Scientist: The target is Mini-ribonuclease 3 from Eubacteriales: MTETEISSLSVLSLAHIGDGVYELLVRTHLVSSGISRVDRLHKESIAIVNASAQAKAAYAIMDKLSEHELAVYKRGRNARVNSVPKNTNPACYHAATGLETLFGWLWLREETDRVKQLFTIILETL

The starting nanobody, numbered sequentially along its chain, is: EVQLLESGGGLVQPGGSLRLSCAASGRTISIFDMAWFRQAPGKERELVSEIFRDGDTNYADSVKGRFTISRDNSKNTLYLQMNSLKPEDTAVYYCNAFAVERGELLDYWGQGTLVTVSS

Modelled complex:
């Protein structure tokens, strides 16, 4: 997609893509680490992709972001105050949305090396 | 290790104003994302406003344009300026501080201050 096309996408669209990208990265990591039982892969994946874990991931990479990357993260983080689930910590939900927005944006720009670089940093904090 | 104490609640007529304060002790508030929540009788707690440690703010649609969140790091205090108050704003208001430190979630709550908007 062009820069103009990507910049016109909603936070919802970017975060939707980023959710898939992040899930793929997590599942690839878990399989590559030698986990073969499907029930364990499922449990381990949920433990990494939940909002609390994504909030920790966002904080781990925040000071590694370029100015443009940080702006994209903040666009996701600052969205949807009224749609926070009632039993979810709002700061976790917002940080998770910011993380997914950033990863979706990088993916659509075809910056796959940057995506992997940031994910490696996140893995080091697990 | 962080204690949050809300104050400034009270009885006010519709259209009036109140300023809530949340004094923090134990640690500086500069590392926290902070928020105001409210809970009306018989209802679930809802997010009212938040201020991130970088200074960005968010507001629930029901309070936009009427409420202003701010903080003063030198006084270690979070504020909520509430203008044009409505009966629907009647609730206990809670202060919240959230951070991630060394991979740990820090999530502190105050005990609340009552705001009643009634004629």
């Amino acid at each position: 997609m062009t820069e103009t096309e990507i910049s016109s996408l909603s936070v919802l669209s970017l975060a939707h893509i980023g959710d898939g990208v992040y899930e793929l990265l997590v599942r690839t990591h878990l399989v590559s680490s030698g986990i073969s039982r499907v029930d364990r892969l499922h449990k381990e994946s949920i433990a990494i992709v939940n909002a609390s874990a994504q909030a920790k991931a966002a904080y781990a990479i925040m000071d590694k972001l370029s100015e443009h990357e940080l702006a994209v993260y903040k666009r996701g983080r600052n969205a949807r105050v009224n749609s926070v689930p009632k039993n979810t910590n709002p700061a976790c939900y917002h940080a998770a949305t910011g993380l997914e927005t950033l990863f979706g944006w990088l993916w659509l720009r075809e910056e796959t090396d940057r995506v992997k670089q940031l994910f490696t940093i996140i893995l080091e904090t697990l | 290790e962080v204690q949050l104490l809300e104050s400034g609640g009270g009885l006010v007529q519709p259209g009036g104003s109140l300023r809530l304060s949340c004094a923090a002790s134990g640690r500086t508030i500069s590392i926290f994302d902070m928020a105001w929540f409210r809970q009306a009788p018989g209802k679930e707690r809802e997010l009212v406003s938040e201020i991130f440690r970088d200074g960005d703010t968010n507001y629930a649609d029901s309070v936009k344009g009427r409420f202003t969140i701010s903080r003063d790091n030198s006084k270690n205090t979070l504020y909520l300026q509430m203008n044009s108050l409505k009966p629907e704003d009647t609730a206990v208001y809670y202060c919240n501080a959230f951070a991630v430190e060394r991979g740990e979630l820090l999530d502190y709550w105050g005990q609340g201050t009552l705001v009643t908007v009634s004629s």

Colleague: Every structure and outcome here is a computed prediction, unconfirmed by experiment.

Scientist: If the binder carried phenylalanine in place of Leu105, in CDR3, would binding get stronger?

Colleague: No, predicted binding stays about the same. The ring lies against the target's Ser52, Lys56 and Cys92 just as leucine does, so the extra bulk seems to add nothing. The starting design remains the baseline.

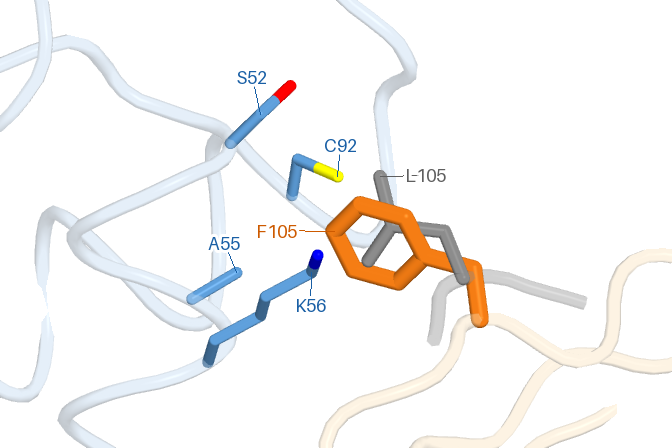
Phenylalanine replacing Leu105 near target Ser52, Lys56 and Cys92, with the old side chain gray, the new one orange and target residues blue. Each close-up shows one of several predicted models, with close polar atoms joined by dashes; a bond that most other predictions lack is treated as absent in the text.

Scientist: What is your estimate for alanine in place of Arg53, in CDR2, with isoleucine in place of Leu105?

Colleague: Binding strengthens, by this estimate, and both edits enter the baseline. Arg53 only grazes the target's Tyr59 and Met62, and alanine makes no lasting contact. Isoleucine keeps Ser52 and Lys56 but loses Cys92. Shedding a positive charge near a basic surface may help, but neither edit can be credited alone.

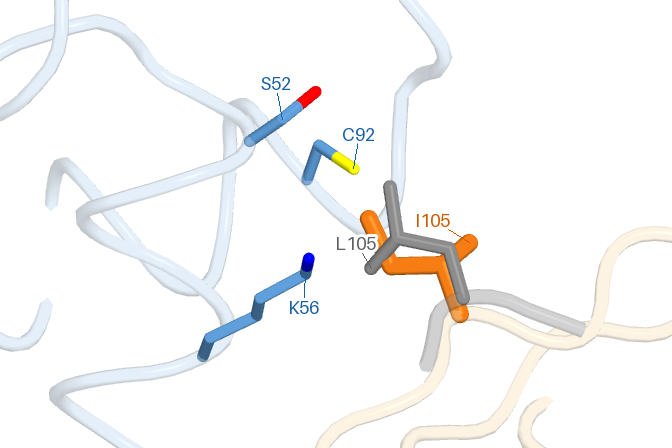
Isoleucine replacing Leu105 near target Ser52, Lys56 and Cys92.

Scientist: What is the expected outcome of lysine in place of Asn96 and glutamine in place of Phe98, both in CDR3?

Colleague: Probably much diminished binding, with no reliable placement of the mutant. In the baseline, Asn96 has no regular partner, while Phe98 rests against the target's Asn89, Ala91 and Cys92. A flexible amide may cover that patch poorly, though the added charge could also hurt.

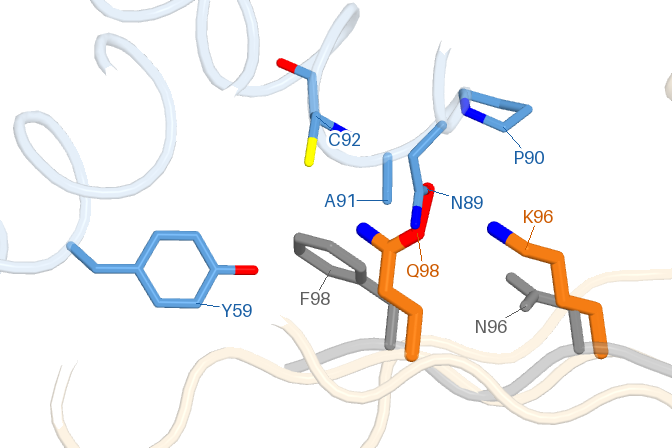
Glutamine replacing Phe98 and lysine replacing Asn96 near target Tyr59, Asn89, Ala91 and Cys92.

Scientist: Would asparagine in place of the binder's Tyr59, in CDR2, and valine in place of Phe98 strengthen binding?

Colleague: No, it is predicted to weaken greatly, and the binder's position becomes uncertain. Its Tyr59 only brushes the target's Val81, so I suspect the loss of Phe98. Valine is hydrophobic but may be too short to span the same patch.

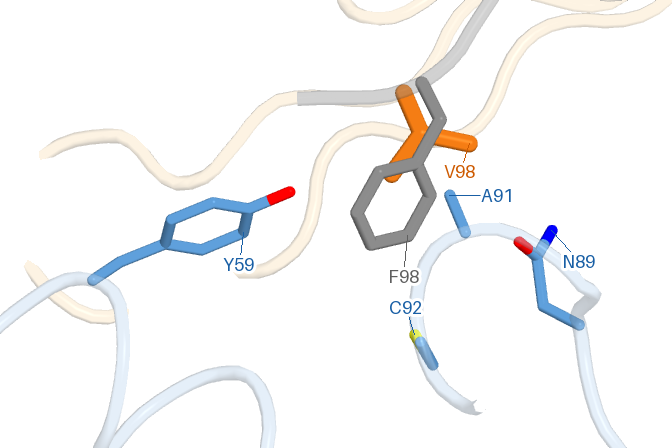
Valine replacing Phe98 near target Tyr59, Asn89, Ala91 and Cys92.

Scientist: How would you judge methionine in place of the binder's Tyr59, with leucine in place of Ile105?

Colleague: Binding weakens, by this estimate, so the baseline stands. Methionine trades a faint contact with the target's Val81 for one with Arg80. Leucine keeps Lys56 but loses Ser52. That could matter, although leucine does reach Ser52 in the starting design, so the cause is unclear.

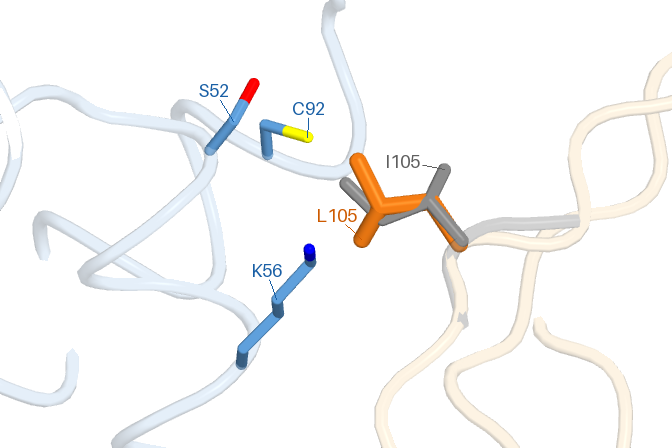
Leucine replacing Ile105 near target Ser52, Lys56 and Cys92.

Scientist: What should we expect from asparagine in place of Ala99, in CDR3?

Colleague: Probably improved binding, and the edit joins the baseline. Alanine has no stable contact, and asparagine just reaches the target's Tyr59. So light a touch hardly explains the gain. Neighbouring Phe98 now also meets that tyrosine, rather than Asn89, so the loop may sit a little differently.

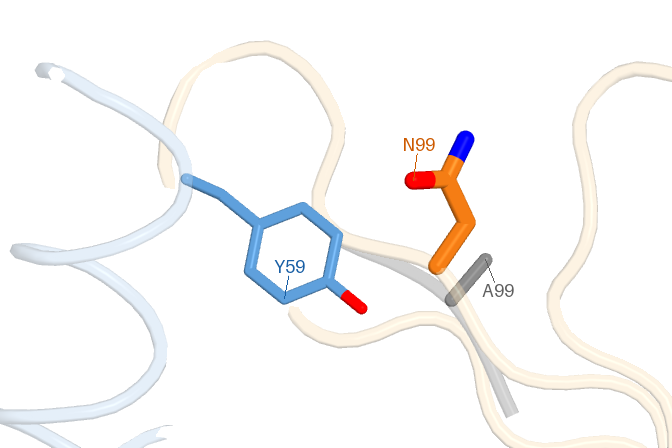
Asparagine replacing Ala99 near target Tyr59.

Scientist: With glutamine in place of Asp56, in CDR2, and tyrosine in place of Gly103, in CDR3, would binding get stronger?

Colleague: No, the prediction is far weaker binding. Asp56 forms a salt bridge with the target's Arg77, whereas neutral glutamine makes a hydrogen bond to Asn78. Gly103 skims the target's Lys56, while tyrosine reaches Ala60 and Thr125, and the binder's Ile105 loses Ser52. Either the missing charge or a displaced CDR3 could be responsible.

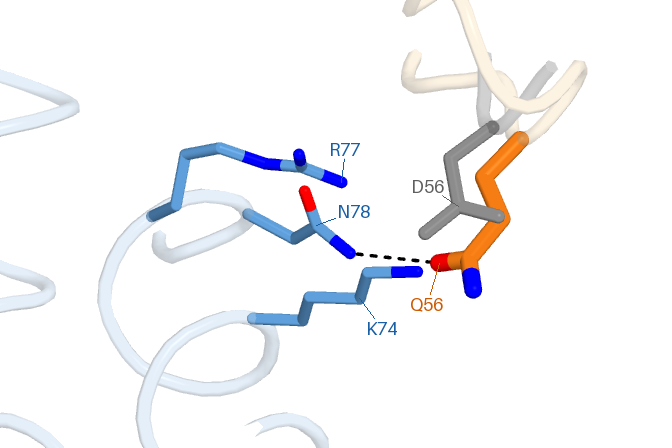
Glutamine replacing Asp56 near target Lys74, Arg77 and Asn78.

Scientist: What is your estimate for alanine in place of Asp33, in CDR1, with leucine in place of Asp56?

Colleague: Binding weakens sharply, by this estimate. Asp33's hydrogen bond to the target's Tyr59 gives way to a slight touch on Ala91, and leucine leans on Asn78 with no bridge to Arg77. The binder's Asp61 also loses its hydrogen bond to Asn82. Elsewhere, its Leu47, Phe52 and Asn96 gain contacts with the target's Pro90, His94 and Asn89, respectively, but these apparently cannot replace the lost polar pairings.

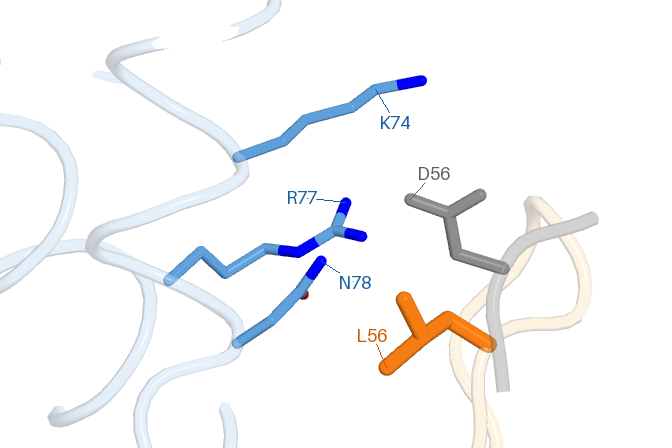
Leucine replacing Asp56 near target Lys74, Arg77 and Asn78.

Scientist: What is the expected outcome of glutamate in place of Asn58, in CDR2, and leucine in place of Phe98?

Colleague: Probably much diminished binding, without a trustworthy arrangement of the complex. In the baseline, Asn58 lies against the target's Asn78 and Val81, and Phe98 against Tyr59, Ala91 and Cys92. Glutamate brings charge beside a hydrophobic valine and leucine lacks a flat aromatic face, so both are plausible causes.

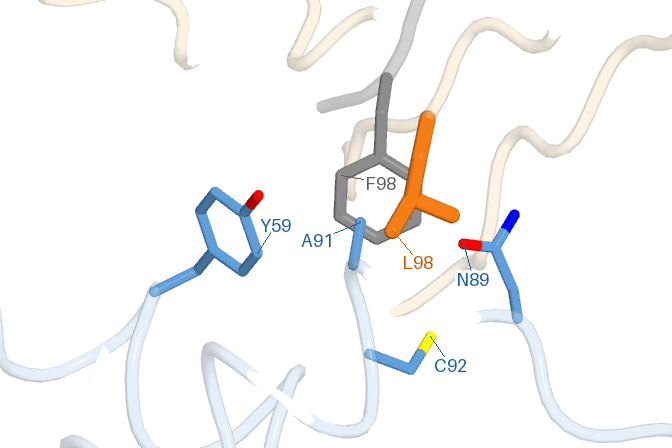
Leucine replacing Phe98 near target Tyr59, Asn89, Ala91 and Cys92.

Scientist: If serine in place of Asp54, in CDR2, accompanied leucine in place of Phe98, would binding get stronger?

Colleague: No, it is predicted to fall steeply, and the mutant finds no convincing position. Asp54 forms salt bridges with the target's Lys74 and Arg77, which uncharged serine cannot do. With the ring at 98 also gone, I can't apportion the loss.

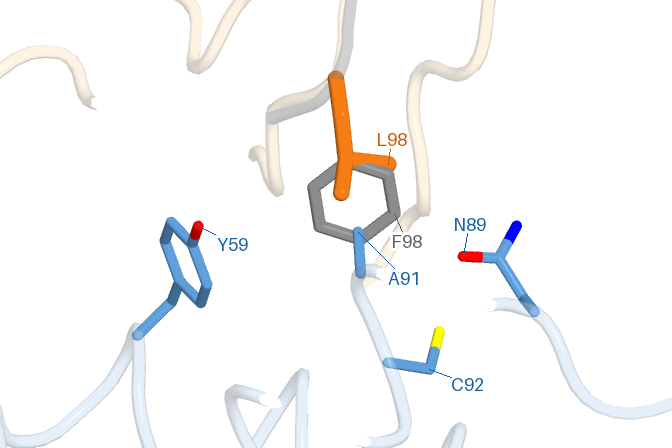
Leucine replacing Phe98 near target Tyr59, Asn89, Ala91 and Cys92, with the mutant laid onto the earlier design's pose.

Scientist: How would you judge leucine in place of Phe98 with serine in place of Asn99?

Colleague: Binding weakens greatly, by this estimate, again with no dependable placement. Asn99 has only a marginal contact with the target's Tyr59, while Phe98 sits firmly against it. Leucine at 98 fares badly with three different partner edits, which points to it as the common cause without isolating it.

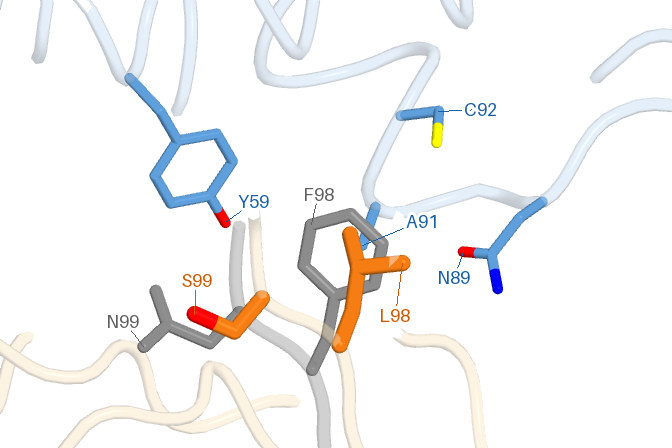
Leucine replacing Phe98 and serine replacing Asn99 near target Tyr59, Asn89, Ala91 and Cys92.

Scientist: What should we expect from glycine in place of Arg102, in CDR3?

Colleague: Probably unchanged binding, so the baseline keeps arginine. Neither residue holds a contact with the target, which likely explains why removing a long, charged side chain matters so little here.

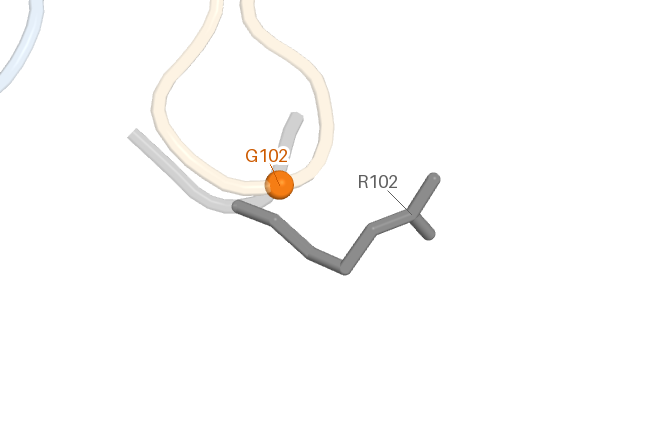
Glycine replacing Arg102, with no target residue close enough to be drawn.

Scientist: Would tyrosine in place of Phe52, in CDR2, make binding stronger?

Colleague: No, it is predicted to stay about the same, and the edit is not kept. Both rings rest against the target's Arg77, whose flat, charged end suits an aromatic neighbour. The added hydroxyl finds no new partner.

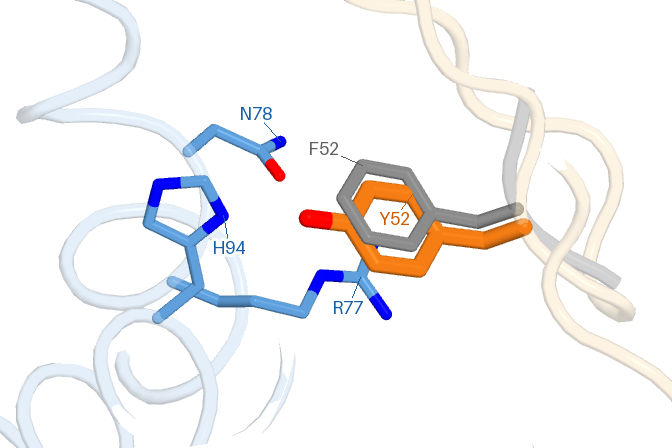
Tyrosine replacing Phe52 near target Arg77, Asn78 and His94.

Scientist: What is your estimate for tyrosine in place of Phe98?

Colleague: Binding weakens sharply, by this estimate. Tyrosine retains the target's Tyr59, Ala91 and Cys92 and adds Asn89. The binder's Leu47 gains Pro90, while its Ile105 loses Ser52. Those contacts don't explain so large a drop, though the hydroxyl may be awkward to bury or may shift the loop. This edit stands alone, so it shows how selective position 98 appears to be.

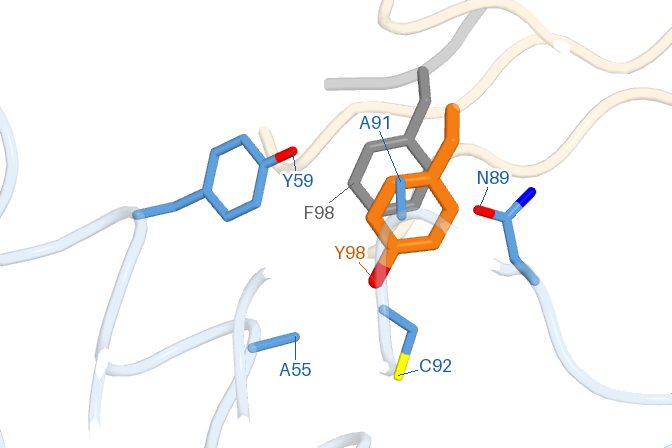
Tyrosine replacing Phe98 near target Tyr59, Asn89, Ala91 and Cys92.

Scientist: What is the expected outcome of asparagine in place of Glu50 and tryptophan in place of Phe52, both in CDR2?

Colleague: Probably improved binding, and both edits enter the baseline. Glu50 only brushes the target's Val81 and His94, and asparagine has no persistent contact. Tryptophan keeps Arg77 and extends to Asn78 and His94. Its broader ring is a plausible source of the gain, but the edit at 50 may contribute, perhaps by making room.

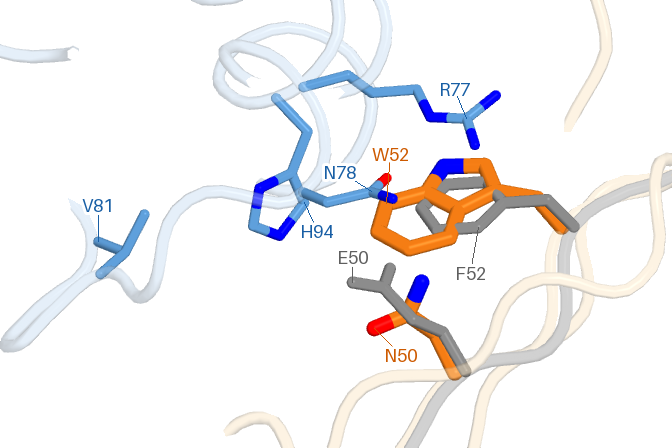
Tryptophan replacing Phe52 and asparagine replacing Glu50 near target Arg77, Asn78, Val81 and His94.

Scientist: If the binder carried threonine in place of Asp54 and alanine in place of Gly103, would binding get stronger?

Colleague: No, it is predicted to weaken greatly, with no credible docking arrangement. Threonine cannot reproduce Asp54's salt bridges to the target's Lys74 and Arg77. Gly103 hardly meets Lys56, but glycine allows backbone shapes that alanine resists, so it could matter too.

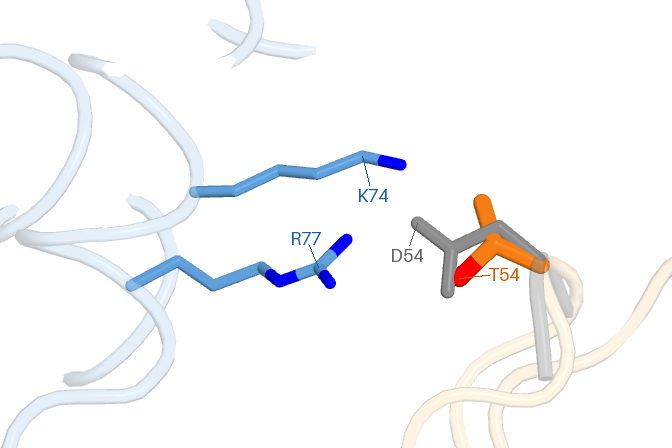
Threonine replacing Asp54 near target Lys74 and Arg77, with the mutant laid onto the earlier design's pose.

Scientist: How would you judge glutamate in place of Trp52 with tryptophan in place of Ile105?

Colleague: Binding weakens severely, by this estimate, and the binder cannot be placed with confidence. Glutamate might seem to suit the target's Arg77, but it gives up the ring that also covers Asn78 and His94. Tryptophan may crowd Ser52 and Lys56, where isoleucine fits, although phenylalanine is tolerated there in the starting design.

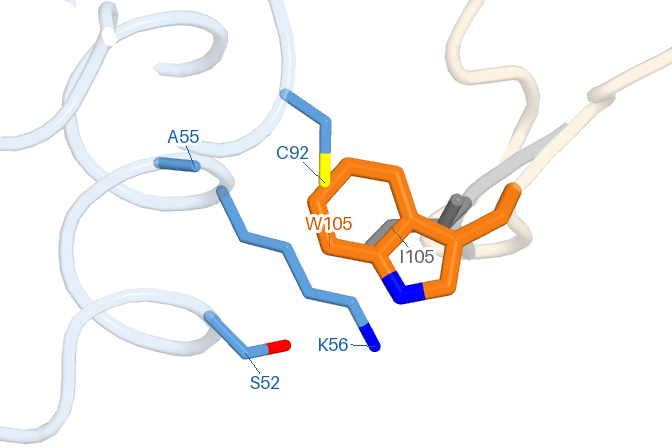
Tryptophan replacing Ile105 near target Ser52, Lys56 and Cys92.

Scientist: What should we expect from serine in place of Asp33 and asparagine in place of Phe98?

Colleague: Probably much diminished binding. Serine loses the hydrogen bond to the target's Tyr59, and asparagine keeps Ala91 but reaches neither Tyr59 nor Cys92. Both edits pull away from the same tyrosine, which may explain the size of the loss.

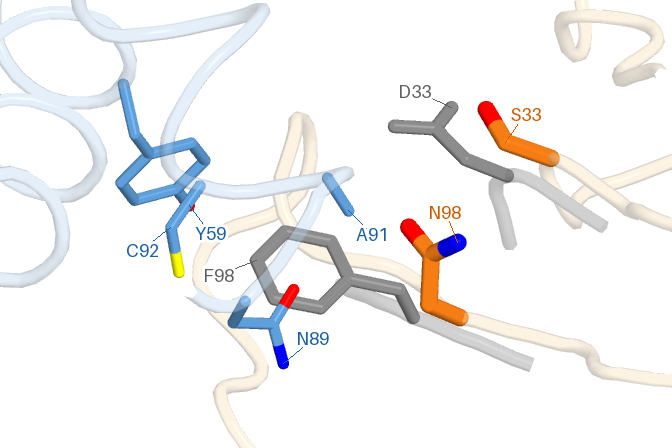
Asparagine replacing Phe98 and serine replacing Asp33 near target Tyr59, Asn89, Ala91 and Cys92.

Scientist: Which design comes out best overall?

Colleague: The baseline carrying Asn50, Trp52, Ala53, Asn99 and Ile105. It is predicted to bind far better than the start, with a confidently modelled interface. Its sequence is: EVQLLESGGGLVQPGGSLRLSCAASGRTISIFDMAWFRQAPGKERELVSNIWADGDTNYADSVKGRFTISRDNSKNTLYLQMNSLKPEDTAVYYCNAFNVERGEILDYWGQGTLVTVSS

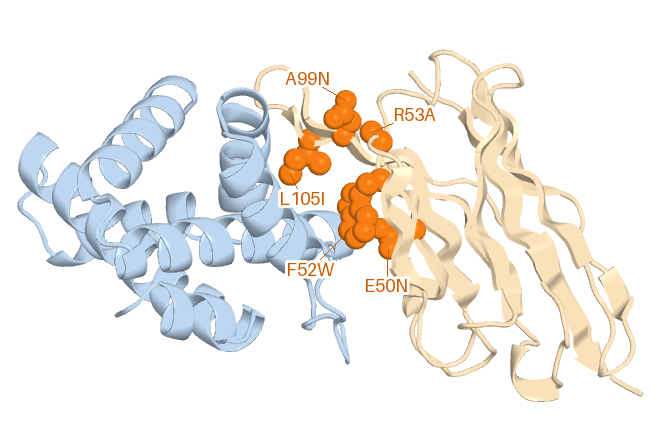
The whole final complex, with the target pale blue, the binder pale orange and side chains that differ from the start as orange spheres.

Scientist: What does this target want from a binder?

Colleague: The predictions favor phenylalanine at binder position 98, against a helical patch formed by the target's Tyr59, Ala91 and Cys92. They also favor an aromatic ring at 52, with tryptophan covering Arg77, Asn78 and His94 in the best design.

Acidic side chains complement the target's basic and polar groups. The binder's Asp54 bridges to Lys74 and Arg77, Asp56 pairs with Arg77 and Asn78, and Asp33 hydrogen-bonds to Tyr59. In the target's loops, Arg80 forms a salt bridge with the framework's Asp61, and Asn89 a hydrogen bond with CDR3's Asp107.

Hydrophobic contacts complete the modelled interface, with the binder's Val100 against Lys56 and Tyr59, Ile105 against Ser52 and Lys56, and framework Phe37 against Pro90. Asparagine is favored over alanine at 99, despite its slight contact.

The predictions argue against replacing Phe98, even with tyrosine. They also discourage neutralizing Asp33, Asp54 or Asp56, enlarging Gly103, or losing the ring at 52, though that evidence comes only from paired edits.